A binder for this site faces a mixed chemical problem: a loop containing cysteine and proline lies beside a helix that presents both hydrophobic and acidic side chains. The target is a transcription elongation factor from Thermoprotei, possibly a single domain of it, and the binder is a nanobody. All structures, and all gains, losses and ties in binding, are computed estimates rather than measurements.

Target sequence: MGRRRKKYKKVIRKVRRIPSVFQCPNCGSRSLTIEFNKGFDEEGRKIAVIRCGTCGLRAEMHVPEIYETVDVYGKFIDRFTEGTIEITFVKKVEEEVPEFTGEI

Starting nanobody: EVQLVESGGGQVETGGSLRLSCQASGSTSGILVMAWFRQRPGKEREFVATILIKTGKRTYGSSVKGRFTISRDNAKSTVYLQMNSLKPEDTAVYYCYAFTRLGASWGQGTQVTVSS

Predicted structure:
């Protein structure tokens, strides 16, 4: 009953596994990385942070604990192409990044 | 695999218009996103416009919003970029982009030159 409210506080940041680099659907570069944060949400899901090193795309997804980075990528592509995920852009040095919302 | 062929580039005076076309062929049923990018002289390739194939939602780079329009032929795997109110800084090689789960495809590009 209470385990949902406690999960995201119990996980110590884990050492990153060897990063997989994926093709970014926004810019086409193989610069998309996926890392898992140290916490879980109230549903016991882990938090994946998706970043593109080329275009600055950033997204977050809450995924089942069993997910590996490849599973996150597949789900991210589904949600990106359906326009059902919030996308933000981390400003790259000296270049304006196009605005890209999850409303596409 | 998807092949992309751009056309419609050329020279135009400031304030003019051009319409670029991109025809996709091959395994086009797997295309999820189509977009236009450009590479201005001495700059990195930059985003211009995107259309999501499933929903038809479109987005634009801030420097072209209001002047450029991406559209899609419903019956074919073809997208267009209508470029209005062209400026010298729009001079670039314009690339068509398609994204599938198997990877991205790029066209070879078409030159757009906007003269004063």
């Amino acid at each position: 009953m209470g385990r949902r409210r406690k999960k995201y506080k119990k996980v110590i940041r884990k050492v990153r596994r060897i990063p997989s680099v994926f093709q970014c659907p926004n810019c086409g570069s193989r610069s998309l990385t996926i890392e898992f944060n140290k916490g879980f949400d109230e549903e016991g899901r882990k938090i994946a942070v998706i970043r593109c090193g080329t275009c600055g795309l950033r997204a977050e997804m809450h995924v089942p604990e069993i997910y590996e980075t490849v599973d996150v990528y597949g789900k991210f592509i589904d949600r990106f192409t359906e326009g059902t995920i919030e996308i933000t852009f981390v400003k790259k040095v000296e270049e304006e990044v196009p605005e890209f919302t999850g409303e596409i | 695999e998807v092949q992309l062929v751009e056309s419609g580039g050329g020279q135009v005076e400031t304030g003019g218009s051009l319409r670029l076309s991109c025809q996709a062929s091959g395994s086009t049923s797997g295309i999820l996103v189509m977009a236009w990018f450009r590479q201005r002289p001495g700059k990195e390739r930059e985003f211009v416009a995107t259309i999501l194939i499933k929903t038809g939602k479109r987005t634009y780079g801030s420097s072209v919003k209001g002047r450029f329009t991406i559209s899609r032929d419903n019956a074919k795997s073809t997208v267009y970029l209508q470029m209005n109110s062209l400026k010298p800084e729009d001079t670039a090689v314009y690339y068509c982009y398609a994204f599938t789960r198997l990877g991205a495809s790029w066209g070879q590009g078409t030159q757009v030159t906007v003269s004063s």

Numbering runs sequentially along each chain and follows no antibody scheme. Initially, binder F37, Y97, F99 and A104 meet the target loop spanning Q23 to G28. Binder L32, V33, L52, F99 and R101 cover I77, F80 and T81 of the target helix, while binder R101 and K54 form salt bridges with target D78 and E82, respectively. Each variant is built from, and compared with, the best design so far, called the baseline.

## Variant 1: T59I

Binder T59, in CDR2, has no persistent contact with the target. Predicted binding strength for the T59I variant seems higher than for the baseline. The isoleucine rests against target F80 and F89, and binder framework residue F47 now also meets F89. Replacing a hydroxyl with hydrocarbon probably suits these aromatic rings and extends the buried nonpolar surface. T59I is carried forward.

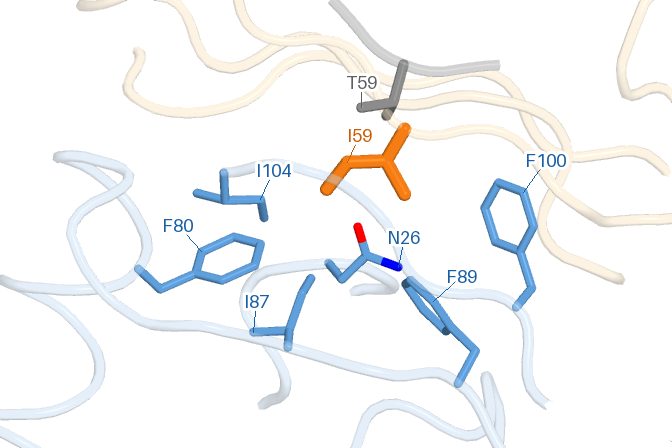
T59I with target N26, F80, I87 and F89, showing the old side chain in gray, the new one in orange and target residues in blue. Each close-up shows one of several predicted models, with close polar atoms joined by dashes; the text counts only contacts that most of the models share.

## Variant 2: F99Y

Binder F99, in CDR3, lies against target Q23, P25 and I77. In summary, F99Y is a predicted improvement. Of these partners the tyrosine retains only P25, so the contacts do not explain the gain. The added hydroxyl may favor a different placement of the ring. F99Y joins the baseline.

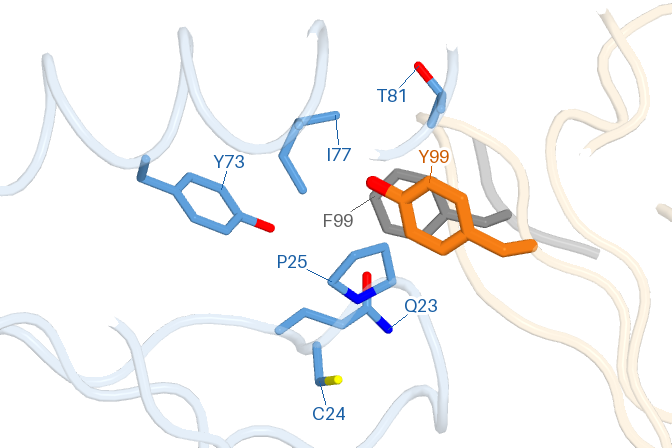
F99Y with target Q23, P25, Y73 and I77.

## Variant 3: T55N and G103D

Binder T55, in CDR2, grazes target E82, and binder G103, in CDR3, grazes target Q23. Tighter binding is computed for the pair. N55 hydrogen-bonds to the E82 backbone, whereas D103 has no lasting partner. Binder K54 also leans on E82, and binder K57 gains a hydrogen bond to the backbone of target I85. The asparagine amide may help seat CDR2, but the two substitutions cannot be credited separately. Both are carried forward.

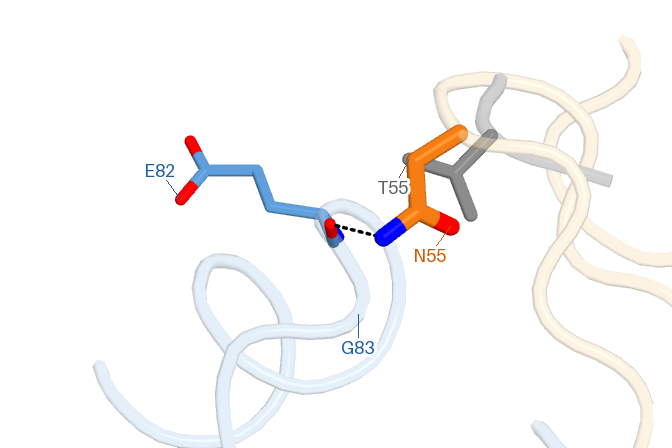
T55N with target E82 and G83.

## Variant 4: T50L

Binder T50, in CDR2, hydrogen-bonds to target N26. With T50L, the model suggests the binder may well bind far less avidly. No reliable arrangement of the complex emerges, so new contacts cannot be assigned. Leucine cannot form the hydrogen bond, and its bulk may also crowd the asparagine. T50 stays.

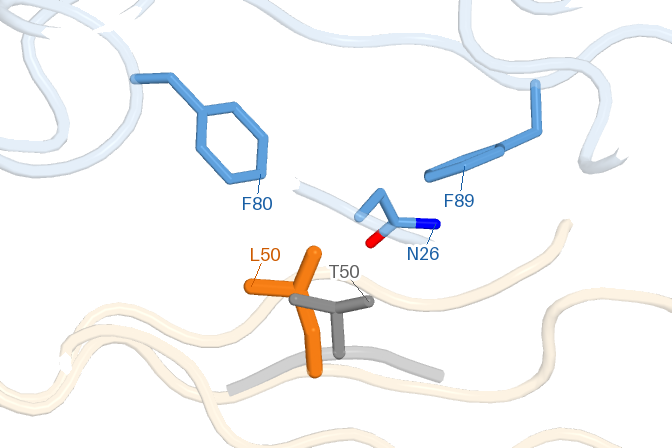
T50L with target N26, F80 and F89.

## Variant 5: A35N and R101L

Binder A35, in CDR1, only brushes target N26, while binder R101, in CDR3, forms a salt bridge with target D78. Predicted binding strength for this variant seems far lower than for the baseline, and the placement of the binder becomes uncertain. Leucine removes the charge facing D78, and asparagine may be too large or polar for position 35. Either could be responsible, and neither is kept.

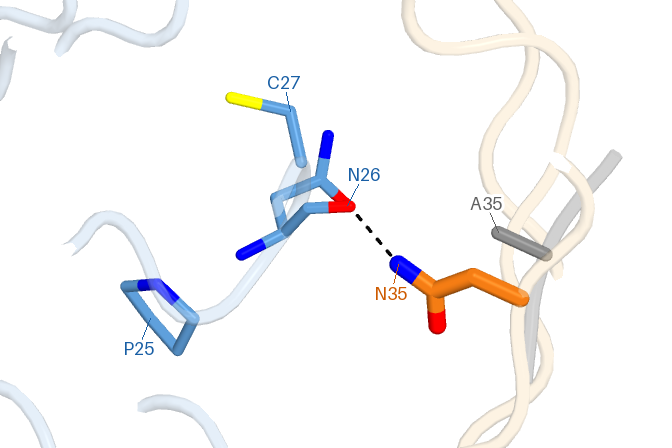
A35N with target P25, N26 and C27.

## Variant 6: T50A and Y99F

Binder T50 supplies the hydrogen bond to target N26, and binder Y99 sits against target P25. Together, T50A and Y99F amount to a large predicted setback, with no dependable model of the complex. Each removes a hydroxyl. Loss of the bond to N26 is a plausible cause, but the return to phenylalanine also undoes an earlier gain. The baseline is unchanged.

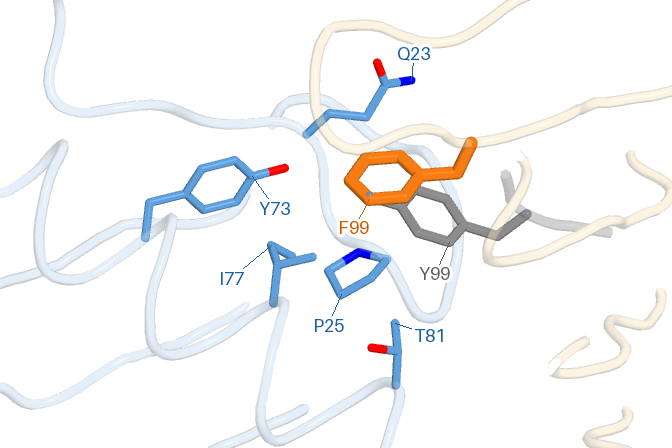
Y99F with target Q23, P25, Y73 and I77.

## Variant 7: I59T and Y97D

Binder I59 contacts target F89. Binder Y97, in CDR3, lies along target P25, N26, C27 and G28 and hydrogen-bonds to the backbone of P25 and G28. Much weaker binding is computed for I59T with Y97D, and the binder finds no well-defined position. Aspartate offers a short, charged group in place of a broad ring, while threonine gives up nonpolar surface. Both probably contribute, in unknown proportion, and both are discarded.

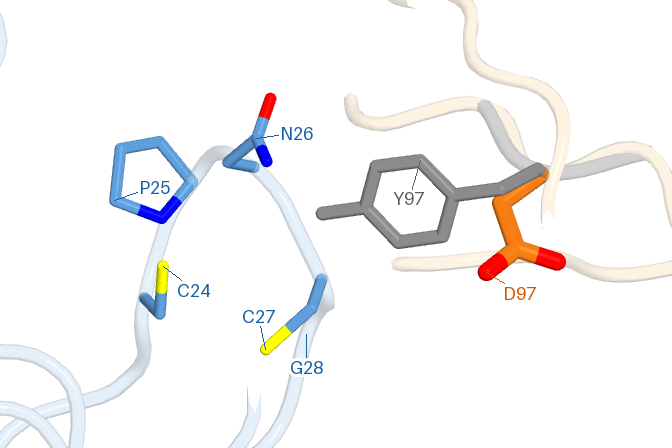
Y97D, superimposed on the earlier design's pose, with target C24, P25, N26, C27 and G28.

## Variant 8: R101Y

Binder R101 pairs with the carboxylate of target D78 on the helix. With R101Y alone, the binder is expected to hold the target far less avidly. The tyrosine finds no stable partner, and binder K57 loses both its contact with target G83 and its bond to the I85 backbone. A neutral ring cannot replace the ion pair, which may help position the whole binder. R101 is retained.

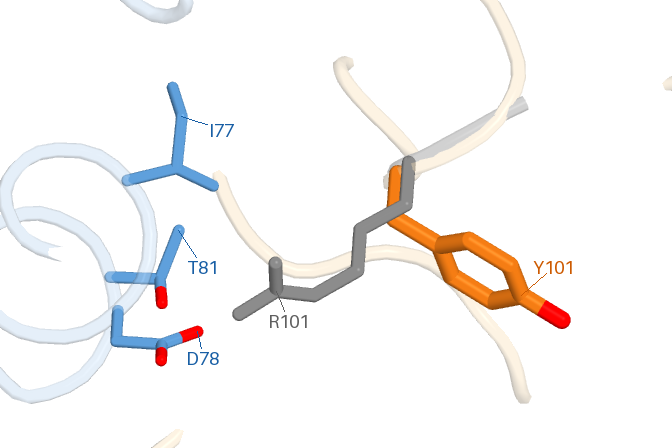
R101Y with target I77, D78 and T81.

## Variant 9: Y99F

This substitution removes only the hydroxyl from binder Y99, whose partner is target P25. Predicted binding strength for the Y99F variant seems far below that of the baseline. Phenylalanine again reaches target Q23 and I77 as well as P25, but binder K54 no longer rests on target E82, and binder K57 releases target G83 and I85.

Broader local contact thus need not mean a better interface. Tyrosine may support an orientation that also suits CDR2, although no hydrogen bond is identified for its hydroxyl. Y99 stays, and because Y99F is so costly alone, variant 6 leaves the effect of T50A unresolved.

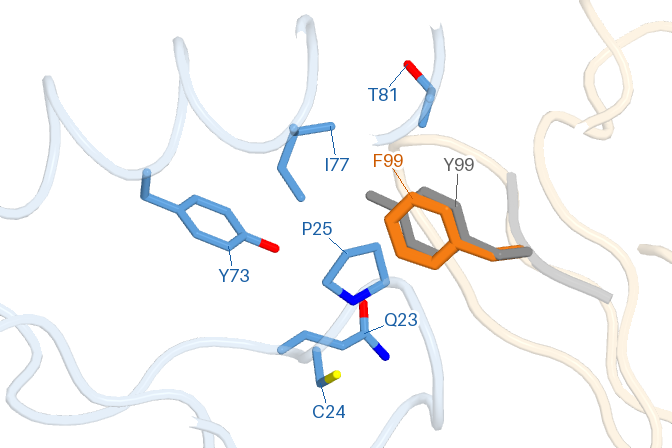
Y99F with target Q23, C24, P25 and I77.

## Variant 10: Y99M

Methionine replaces the binder Y99 ring that lies against target P25. The overall prediction for Y99M is a major setback, and the complex cannot be modelled with confidence. Aromatic rings often stack well on proline, which a flexible thioether would mimic poorly. Since phenylalanine also falls short, the position appears to favor the ring and hydroxyl together. Tyrosine is kept.

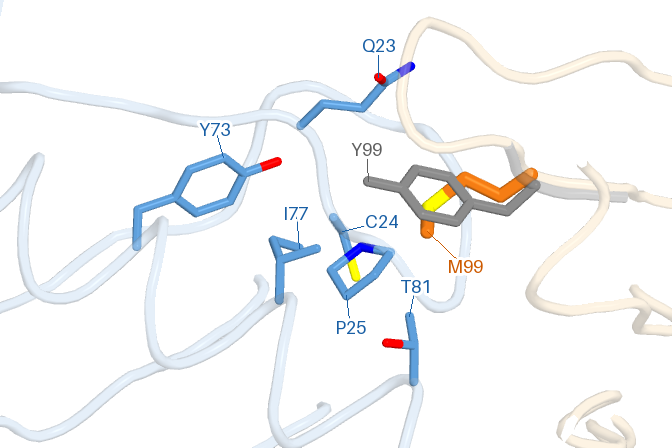
Y99M with target Q23, P25, Y73 and I77.

## Variant 11: Y97L

Binder Y97 covers the target loop from P25 to G28 and hydrogen-bonds to its backbone. The computed result for Y97L is much weaker binding. Leucine reaches only target C27, and binder K57 loses its bond to target I85. Hydrophobicity alone seems insufficient here: like aspartate, leucine lacks the flat surface and long reach that let tyrosine both cover and bond to the loop. Y97 remains.

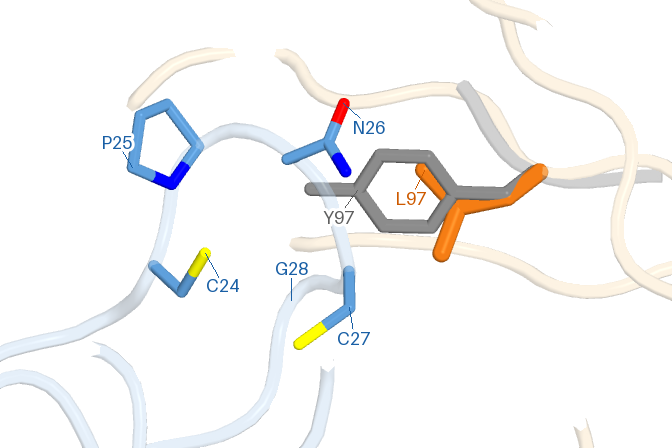
Y97L with target P25, N26, C27 and G28.

## Variant 12: N55S and R101Y

Binder N55 bonds to the backbone of target E82, and binder R101 pairs with target D78. With N55S and R101Y, modelling indicates that the binder may well bind much less avidly. Serine only skims target E82 and G83, tyrosine again has no lasting partner, and binder K54 no longer lies against E82. Serine may be too short for the backbone bond, but R101Y alone already causes a large predicted loss, so the cost of N55S is unknown. Neither is adopted.

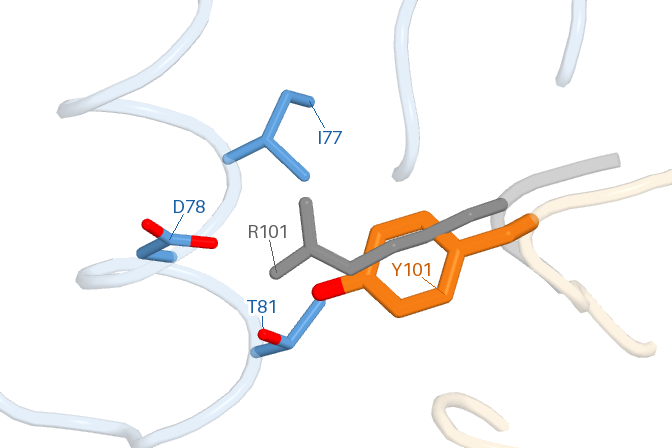
R101Y with target I77, D78 and T81.

## Variant 13: I59T

Binder I59, which rests against target F89, reverts to the starting threonine. Predicted binding strength for the I59T variant seems much lower than for the baseline. Threonine makes no persistent contact and the binder shifts, with K54 losing its hold on target E82 and K57 leaving target G83 and I85. Together with variant 1, this suggests that nonpolar contact with F89 anchors this side of the interface. I59 stays.

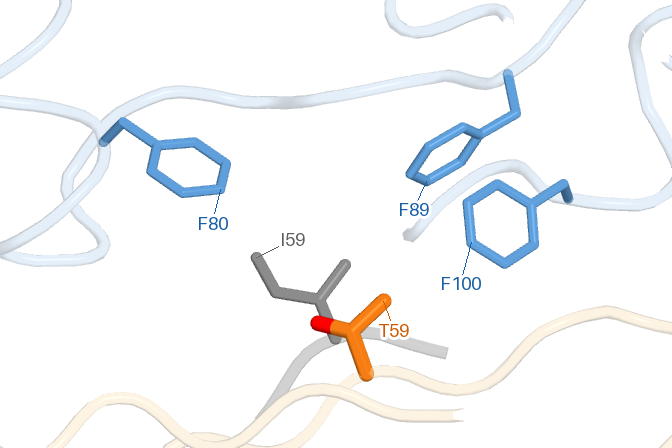
I59T with target F80, F89 and F100.

## Variant 14: L32H

Binder L32, in CDR1, lies against target T81 on the helix. On balance, L32H is a predicted setback, though not a severe one. Histidine still meets T81, and binder I59 even gains contact with target I87, so the contacts do not account for the decline. The polar imidazole may suit the threonine methyl group less well than leucine does. L32 is retained.

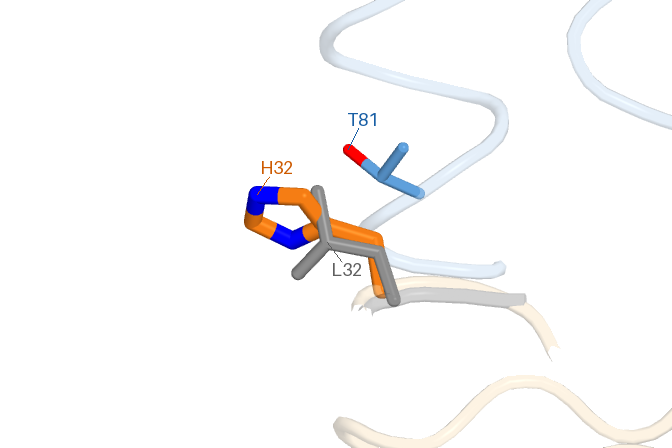
L32H with target T81.

## Variant 15: V33T

Binder V33, in CDR1, presses against target F80. Far weaker binding is computed for V33T. Threonine makes only glancing contact with target P25 and F80. Binder L52 also loses F80, K54 stops resting on target E82, and K57 loses its bond to target I85. Valine and threonine are nearly the same shape, so the likely cause is a hydroxyl placed in a nonpolar environment. V33 stays.

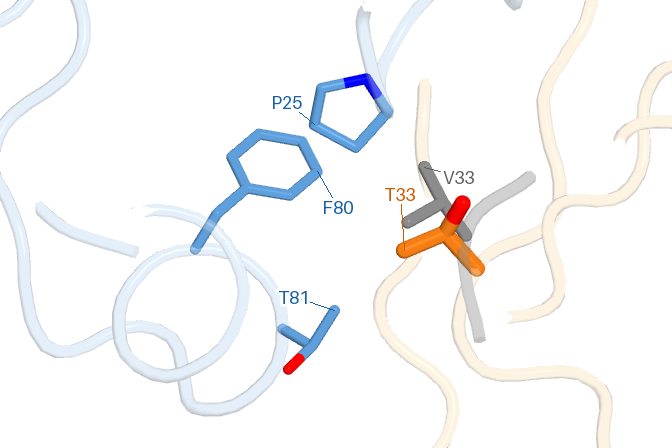
V33T with target P25, F80 and T81.

## Variant 16: N55T and Y99F

Binder N55 bonds to the target E82 backbone and binder Y99 contacts target P25; both revert to their starting residues. With N55T and Y99F, the binder is predicted to bind far less avidly. T55 merely grazes E82, while F99 meets target Q23, P25 and I77. Binder K54 trades its close fit against E82 for a salt bridge and binder R101 regains I77, but binder K57 loses target G83 and I85.

The restored contacts resemble the starting interface and apparently do not compensate. Y99F alone could account for the loss, so the role of N55 remains unseparated. Neither reversion is kept.

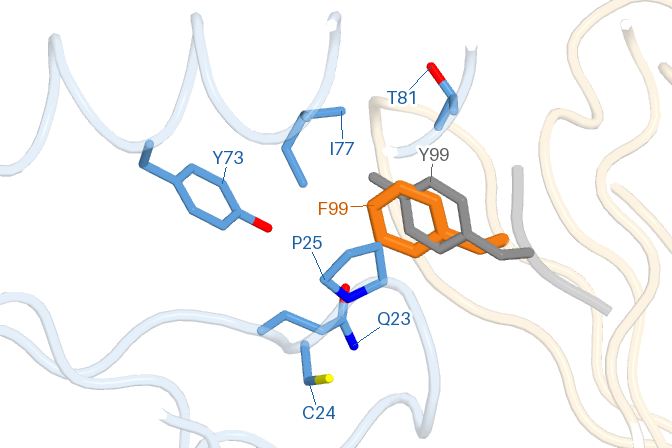
Y99F with target Q23, P25, I77 and T81.

## What the predictions favor

The best design is variant 3, which carries T55N, T59I, F99Y and G103D. Its interface is modelled with confidence, and its predicted binding is far better than that of the starting nanobody.

Final sequence: EVQLVESGGGQVETGGSLRLSCQASGSTSGILVMAWFRQRPGKEREFVATILIKNGKRIYGSSVKGRFTISRDNAKSTVYLQMNSLKPEDTAVYYCYAYTRLDASWGQGTQVTVSS

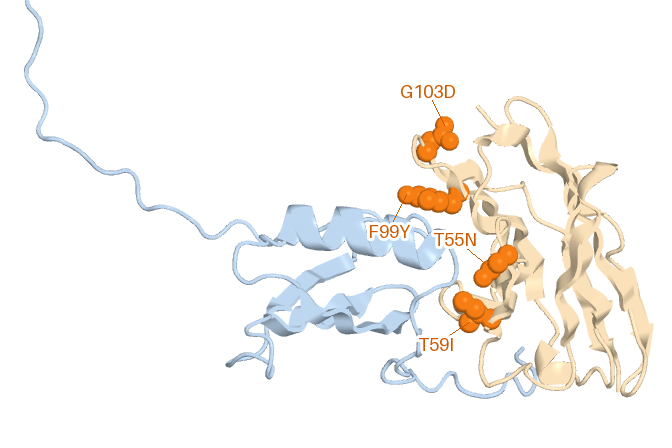
The whole final complex, with the target in pale blue, the binder in pale orange and side chains that differ from the start as orange spheres.

At the target loop from P25 to G28, the predictions favor tyrosine at binder position 97 for coverage and backbone hydrogen bonds, tyrosine at 99 against P25, and a small hydrogen-bonding residue, threonine, at 50 for N26. Elsewhere they favor aliphatic side chains: V33 against target F80, I59 against target F89 and, less strongly, L32 against target T81. Target D78 is best met by the positive charge of binder R101.

Binder N55 and K57 add backbone bonds to target E82 and I85, and the K57 bond disappears in many variants with weaker predicted binding. The individual value of N55 and D103 is not established, and the final salt bridge between binder E44 and target K92 is untested.

The predictions argue against polar residues at binder positions 32, 33 and 59, a bulky hydrophobe at 50, loss of the charge at 101, and replacement of either tyrosine, even by phenylalanine at 99.